Redesigning a minibinder for a Micromonospora DUF6188 family protein

The target is a DUF6188 family protein from Micromonospora, with this sequence: MSIREPKRGGNHVVVWAAARQIRILGDDLEDPGKHGSMTERVEPTGLIEQTVKWLLPVGDGVVTQLRMDFAFTLIVESWIEIRIETEFSYGAPGAENRFDPSTSVGLAPVLDRHQAQITAGEIRKDGRLTLTFADDAVLVVEPDDQYEAFTVTSLPPPGFRGFRFVAVPGGGLAHWVAERRQ

The starting binder is: MEEIPYEEALEIFEEAKEEGRPILTLHHKNPDEYIRLVPMDDGRYLVIERSGDDERAFLVDDLEELPRR

A model of the two together, with the target as the first chain:
């Protein structure tokens, strides 16, 4: 607090954002789950990390639930929750429209995603979310300068570890893997 | 805050991964830049920071020790 900040090039703003995200997520990290034996492998998250993005374990899953409050939320097969809090684009490629989750009536065209099959879910490390559906529709959430544009949270089935993503305001991505369950 | 050799931190990190400890990663919009944090048995946190070609690691007692500044 009273420490004079040393000047550093590069990632000074990112370090500030990281410290805040770590403090917010620190309470979630205090899950007292048990440590397993050291016998074999750690339970999977289902995530695949690539150089610039993460692939979500949505496979050919079905959107089984939509929720609308001040955000727009999609639930995939009861175990992946995708919550969108800012404007997003949705539609057929080349024909996408913009939608604001804070206006429930304006979301009517997106309600046809209930029971739609997802073929891909990707989160770029700069904070962009892309969902692709079997009918070729695409939903994209870009980073927002002021708000956490989206959150993706796993509700893992037995044998999987939990994970969470939060889009960092201004770009970037916070990612959390929960402690191993017994 | 104690800075430790990066190679030593990598060994600790790999062990923590194999033990199934929680891992927090914060990606910068530039994907070559990130911070990773792992809680350790002694109540400290291992912090691994990458910024371009600069790779540093720390053991911190309190998350408030992380530079805000």
């Amino acid at each position: 607090m009273s420490i004079r900040e040393p000047k550093r090039g590069g990632n000074h703003v990112v370090v500030w954002a990281a410290a805040r995200q770590i403090r917010i997520l620190g309470d979630d990290l205090e899950d007292p789950g048990k440590h397993g034996s050291m016998t074999e492998r750690v339970e999977p998250t289902g995530l695949i990390e690539q150089t610039v993005k993460w692939l979500l374990p949505v496979g050919d899953g079905v959107v089984t639930q939509l929720r609308m409050d001040f955000a727009f939320t999609l639930i995939v097969e009861s175990w992946i929750e995708i919550r969108i809090e800012t404007e997003f684009s949705y539609g057929a490629p080349g024909a996408e429209n913009r939608f604001d989750p804070s206006t429930s009536v304006g979301l009517a065209p997106v309600l046809d995603r209930h029971q739609a099959q997802i073929t891909a879910g990707e989160i770029r490390k700069d904070g962009r979310l892309t969902l692709t559906f079997a009918d070729d529709a695409v939903l994209v959430v870009e980073p927002d300068d002021q708000y956490e544009a989206f959150t993706v949270t796993s509700l893992p089935p037995p044998g999987f570890r939990g994970f969470r993503f939060v889009a960092v305001p201004g770009g970037g991505l916070a990612h959390w893997v929960a402690e191993r369950r017994q | 805050m104690e800075e430790i050799p990066y190679e030593e931190a990598l060994e600790i990190f790999e062990e923590a991964k194999e033990e199934g400890r929680p891992i927090l990663t914060l990606h910068h919009k530039n994907p070559d830049e990130y911070i990773r944090l792992v809680p350790m048995d002694d109540g400290r946190y291992l912090v691994i920071e990458r910024s371009g070609d600069d790779e540093r690691a720390f053991l911190v007692d309190d998350l408030e020790e992380l530079p805000r500044r």

Every structure and every effect on binding described here is a computed prediction, not a measurement.

Where does the binder variant L24A+H27Y land relative to the reference, the best design so far? Below it, in the prediction. On the binder's first strand, L24 rests against the target's I22, L25 and W176, and the shorter alanine no longer reaches L25. Y27 keeps the histidine's contacts with target K125 and L173 but trades a hydrogen bond to W54 for one to E49, whose salt bridge with binder R36 disappears. Either substitution could be responsible.

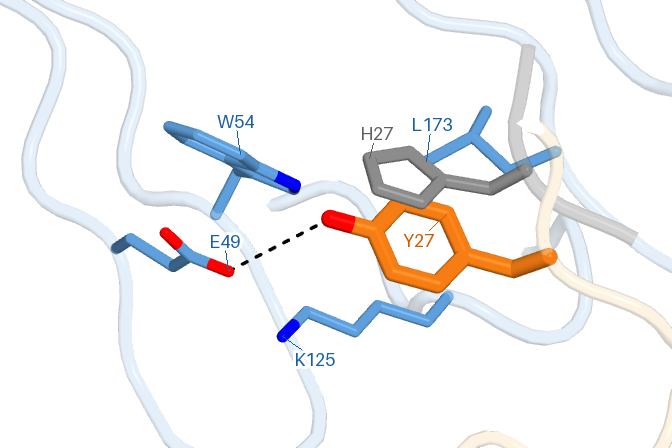
H27Y beside target E49, W54, K125 and L173, with the old side chain gray, the new one orange and the target's residues blue. Only one of the repeated predictions is pictured each time, with dashes for its possible hydrogen bonds; the text follows the consensus of the predictions, so the two can differ.

If the starting binder carried P22A+L26P, would its predicted binding get stronger? No, it would weaken. P22, in the loop before the strand, lies against target E179, and L26 against target A18 and A174. The variant has no reliable pose from which to read new contacts. Proline lacks a backbone NH and tends to distort strands, so L26P is a plausible suspect.

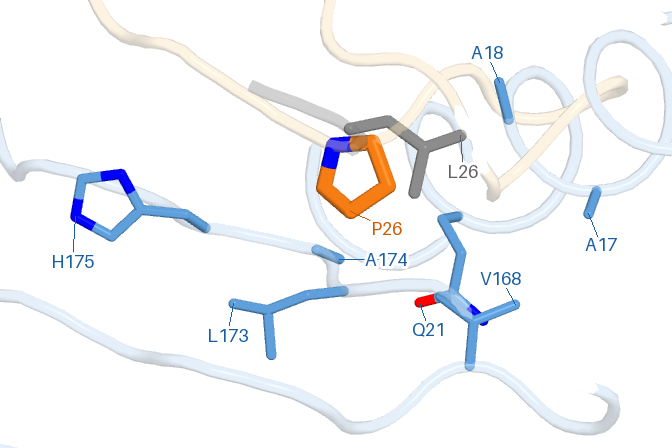
L26P, laid onto the earlier pose, near target A18, A174 and H175.

Following L26F+E33D, how does the binder compare with the reference? It is predicted to bind worse, and its placement is uncertain. Phenylalanine may be too bulky for the spot leucine occupies by target A18 and A174. But the binder's loop residue E33, which touches target N11, is shortened too, so the cause stays open.

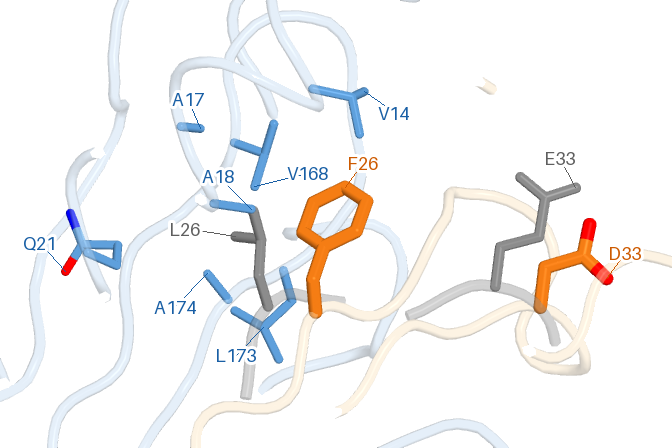
L26F+E33D, with target V14, A18 and A174 among the residues drawn.

Where does H28W+L66F land? Far below the reference, by the computation. H28, just past the binder's strand, leans on target V14, while L66 in the second helix only grazes target I22. Both side chains grow, and no dependable pose emerges. Crowding against the target's helix is a possible explanation.

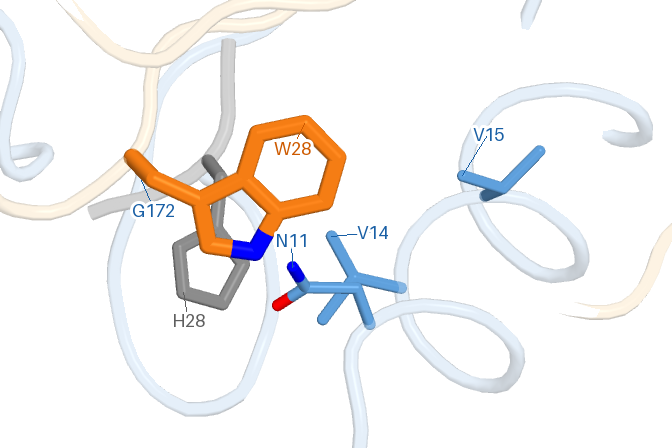
H28W near target N11, V14, V15 and G172.

Would P22V+H27V strengthen the modelled binding? No, it would weaken greatly, leaving no trustworthy arrangement. Valine suits strands, but it cannot make H27's side-chain hydrogen bond to target W54 and has less reach toward K125. The binder also gives up the rigid proline beside target E179, and either loss might matter.

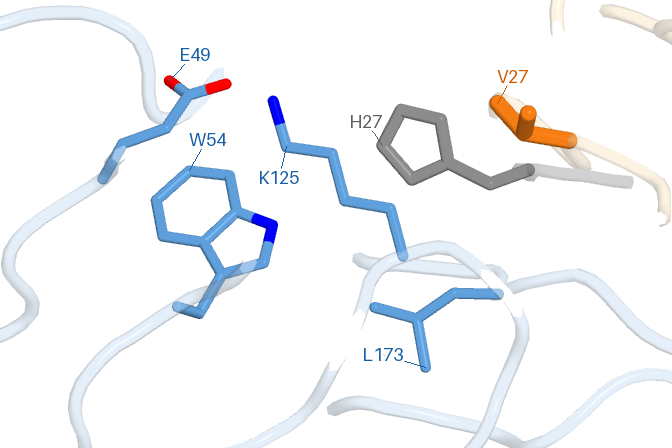
H27V among target E49, W54, K125 and L173.

After R21F+H27M, how does the binder compare? It is expected to bind far worse, and the complex is poorly defined. Loop residue R21 bonds to target R161 through its backbone, which phenylalanine could in principle also do. Methionine at 27 offers length but no polar ring, perhaps a poor fit beside target W54, though its effect is not separated from that of R21F.

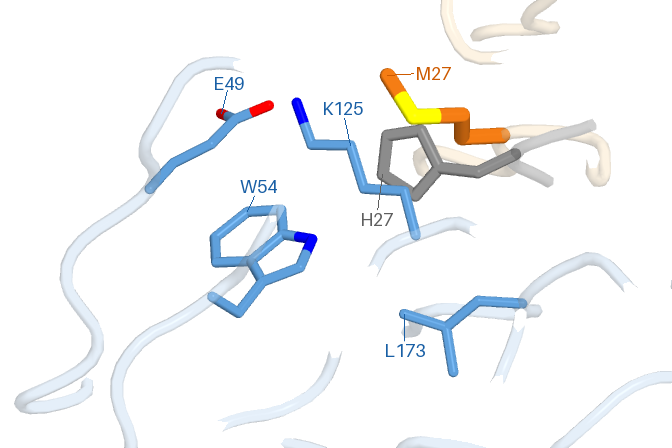
H27M, laid onto the earlier pose, among target E49, W54, K125 and L173.

Where does K17Y+H27Y fall relative to the reference? Above it, in the prediction, and the pair is carried forward as the new reference. In the binder's first helix, K17 scarcely meets target V42, whereas Y17 settles against it and makes a backbone hydrogen bond to R161. Y27 hydrogen-bonds to both E49 and W54 of the target and keeps the contacts with K125 and L173. The pose also shifts, bringing binder H28, L63 and R68 against target N11, A19 and H12, respectively.

Tyrosine combines a broad packing face with a hydrogen-bonding tip, which plausibly suits these partly polar sites. Since H27Y also appeared in the first round's losing pair, its company evidently matters.

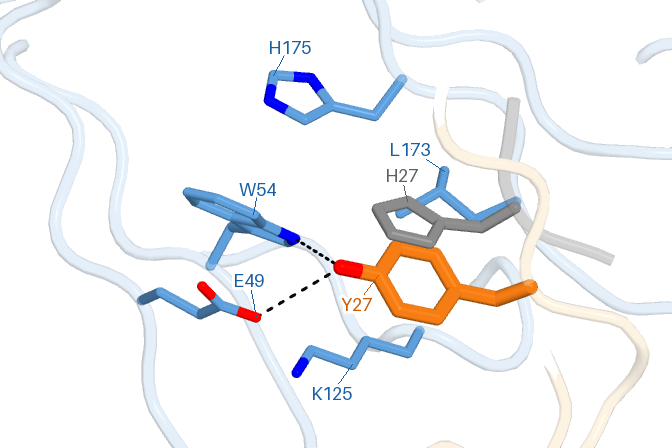
H27Y with target E49, W54, K125, L173 and H175.

If this reference carried Y17K+L24S, would predicted binding get stronger? No, it would become much weaker, with no settled pose. Lysine removes the ring lying on target V42, and serine puts a small polar group where leucine meets target A18, I22 and W176. The starting binder docked with K17, so stripping the hydrophobic side chain from 24 may be the deeper problem.

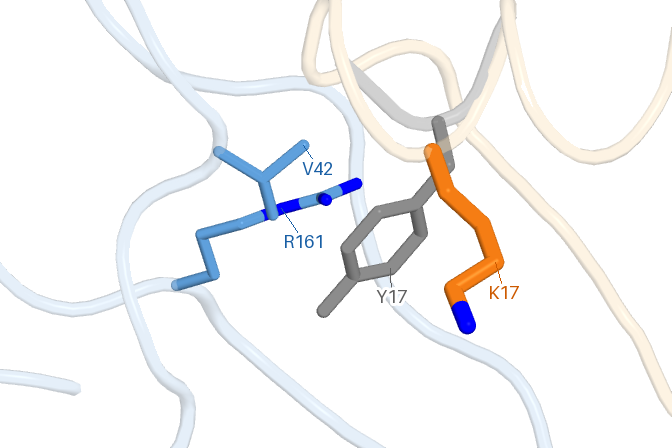
Y17K near target V42 and R161.

Following T25N+L63W, how does the binder fare? It is computed to bind far worse than the reference and cannot be placed reliably. T25 pairs backbone to backbone with target H175, and asparagine favors strands less than threonine does. L63, in the second helix, rests on target A19, where tryptophan may not fit. Both explanations are inferences.

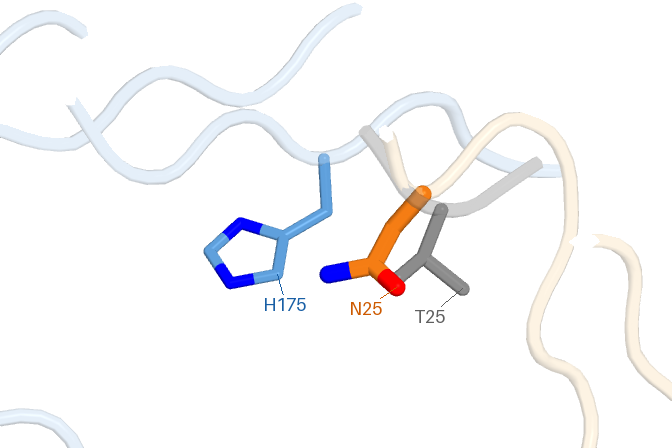
T25N, laid onto the earlier pose, beside target H175.

Where does E19D+Y27R land? Far below the reference in the prediction, without a convincing pose. E19, at the end of the first helix, makes a backbone hydrogen bond to target R180, and aspartate keeps its charge. The change at 27 is more drastic, replacing a ring bonded to target E49 and W54 with a flexible positive chain that target K125 might repel.

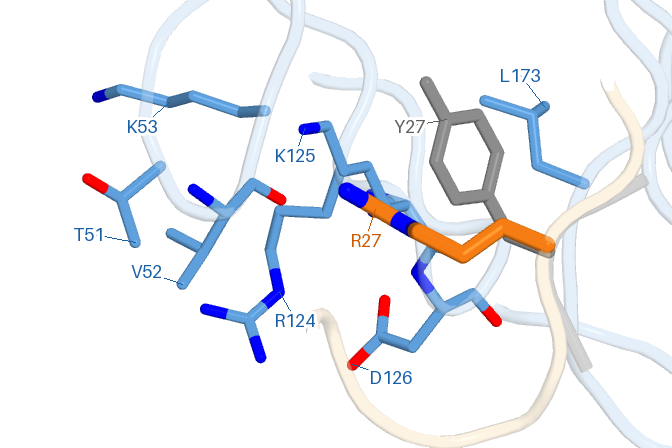
Y27R, laid onto the earlier pose, near target R124, K125, D126 and L173.

Would T25A+R68P make the expected binding stronger? No, it would weaken sharply, and the docking becomes uncertain. Alanine removes the strand-favoring branch from the residue paired with target H175. Proline replaces an arginine lying against target H12 and could disrupt the end of the binder's second helix. Both may act through backbone shape.

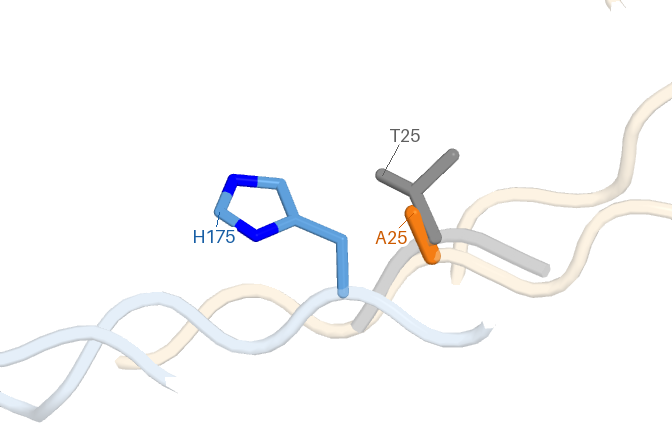
T25A, laid onto the earlier pose, beside target H175.

With E19D+R69G, how does the binder compare? It is predicted to bind comparably, and the reference stays. D19 loses the backbone hydrogen bond to target R180 and only brushes that residue. The binder's terminal residue hardly touches target N11, whether arginine or glycine. That E19D is tolerated here points toward Y27R as the main trouble in their earlier pairing.

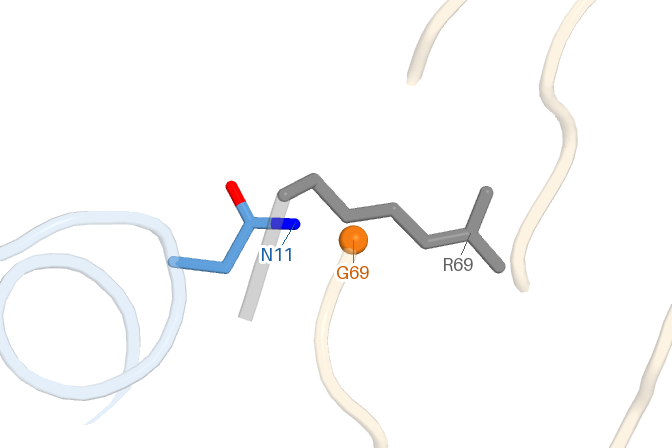
R69G near target N11.

Where does L24F+H28L land? Above the reference, by the computation, and both substitutions are kept. F24 retains leucine's contacts with target A18, I22 and W176 and adds A174, so the larger ring seems to fill this hydrophobic patch more completely. L28 rests on target N11, as the histidine did. Binder Y27 now packs against target W54, while K29 loses a hydrogen bond to the backbone of target G170. The contacts suggest F24 as the cause, but it is not tested alone.

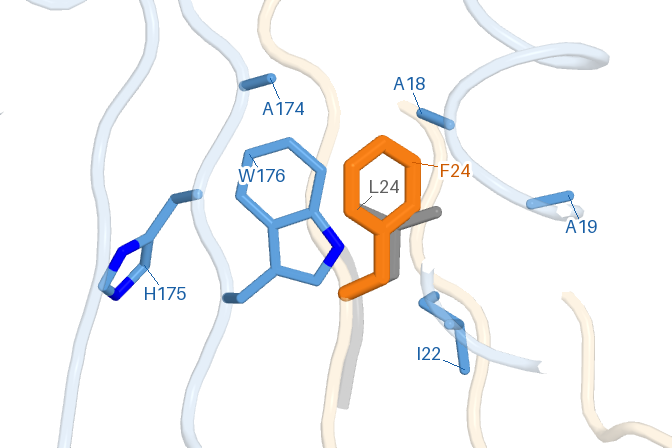
L24F among target A18, A19, I22, A174, H175 and W176.

If the new reference carried I23T+F24A, would modelled binding improve? No, it would weaken greatly. T23 keeps isoleucine's backbone pairing with target V177. A24 still touches target I22 and W176 but loses A18 and A174, and the binder's G20 and R21 lose their backbone hydrogen bonds to target R161. New contacts from binder Y17, L26 and L63 do not compensate. Again a small residue at 24 accompanies a loss, probably because it leaves the patch underfilled.

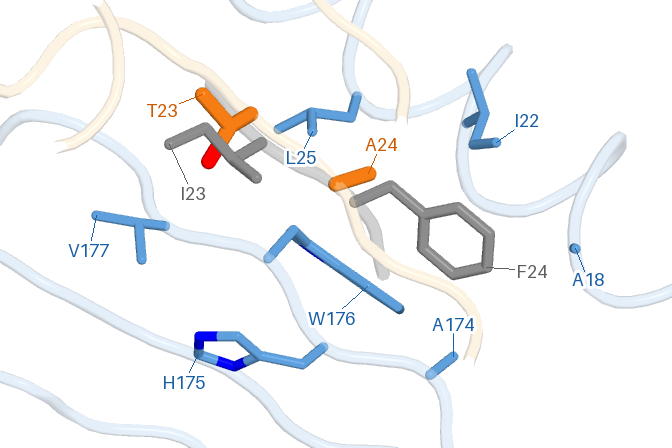
I23T+F24A, with target A18, I22, A174, W176 and V177 among the residues drawn.

Following Y17K+T25Y, how does the binder compare? It is predicted to bind far worse, with no credible pose. The tyrosine contacting target V42 and R161 is gone, and a large ring replaces the threonine opposite target H175. Tyrosine is comfortable in strands, so strand preference alone cannot explain the losses involving 25. Threonine's compact shape may matter, or the accompanying substitutions may be responsible.

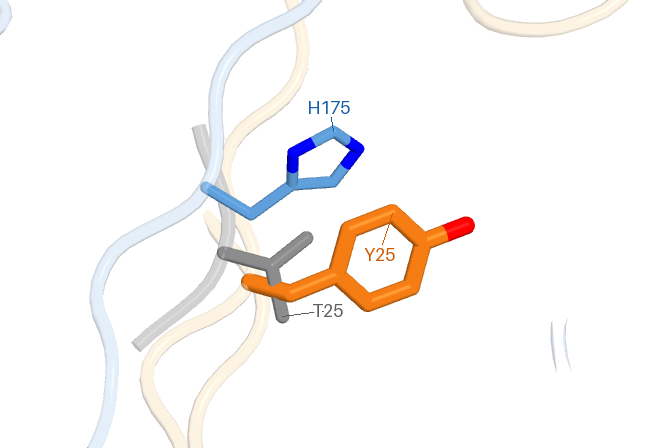
T25Y beside target H175.

Where does Y27P+K29D land? Below the reference in the prediction, and in a different pose. Y27's hydrogen bonds to target E49 and W54 vanish, along with its backbone pairing with L173, as might be expected when proline enters a strand. P27 lies against target D126, G171 and G172 instead. K29 skimmed that same region from the binder's loop, while D29 makes no lasting contact.

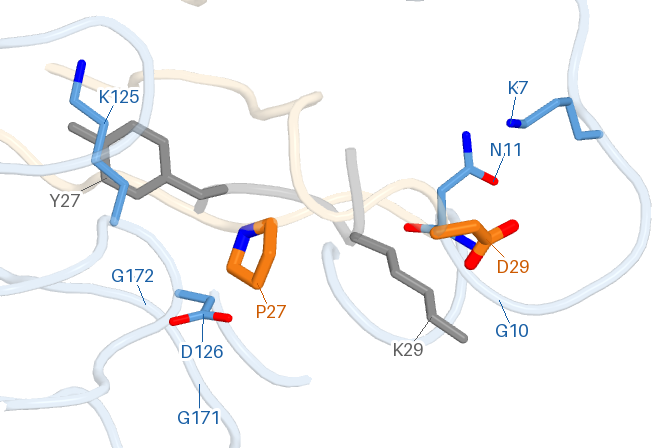
Y27P+K29D, with the old binder laid onto the new pose, near target K125, D126, G171 and G172.

Would I23T+P67R strengthen predicted binding? Yes, and this variant becomes the reference. T23, branched like isoleucine, preserves the backbone pairing with target V177. In the second helix, P67's backbone hydrogen bond to target H12 gives way to R67 lying against W16, and arginine's long, flat-ended side chain suits a tryptophan face. Binder Y17 gains contact with target V177, F24 reaches V15, and K29 recovers its bond to G170. Neither substitution earns sole credit, but I23T's presence here suggests that F24A drove their earlier joint loss.

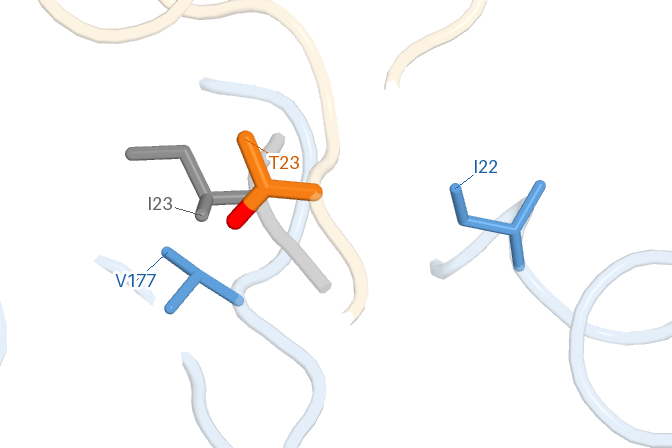
I23T near target I22 and V177.

After P22I+R67M, how does the binder compare? It is expected to bind far worse than the reference. The binder's P22 touches target I22 and E179, and its isoleucine replacement keeps only E179. M67 still lies on target W16. Binder L37 and L66 gain contacts, but Y17's packing with target R161, F24's with V15 and the hydrogen bond from binder E49 to target H12 are lost. Proline may have been holding the loop in shape, though these modest contact changes do not fully explain so large a drop.

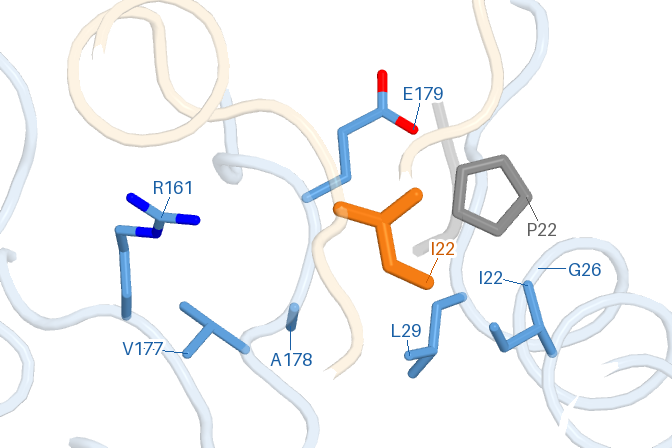
P22I near target I22, R161, V177 and E179.

The best design overall carries K17Y+I23T+L24F+H27Y+H28L+P67R. It has a confidently modelled interface and is predicted to bind far better than the starting binder. Its sequence is: MEEIPYEEALEIFEEAYEEGRPTFTLYLKNPDEYIRLVPMDDGRYLVIERSGDDERAFLVDDLEELRRR

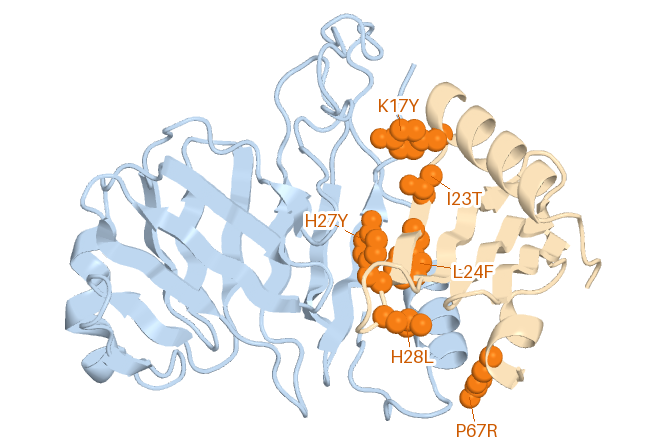
The whole final complex, with the target pale blue, the binder pale orange and the side chains that differ from the start as orange spheres.

What, then, does this target want from a binder? The predictions favor a strand whose positions 23, 25 and 27 pair through the backbone with target V177, H175 and L173. They favor a large hydrophobic side chain at 24, phenylalanine doing best among those tried, against target V15, A18, I22, A174 and W176, with leucine alongside at 26. At 27 they favor a ring that can hydrogen-bond, such as tyrosine by target W54 and K125. Compact, branched residues suit 23 and 25.

Around that strand, the favored design keeps proline at 22 and places tyrosine at 17 by target R161 and V177, leucine at 28 by N11, and arginine at 67 on W16. Positions 19 and 69 appear more forgiving. The predictions disfavor small residues at 24, proline within the strand, nonaromatic residues at 27, replacement of P22 or T25, and bulky rings at 26, 28 or 63. Because every substitution is tested with a partner, these preferences are inferences, firmest at 24 and 27, where the pattern recurs most clearly.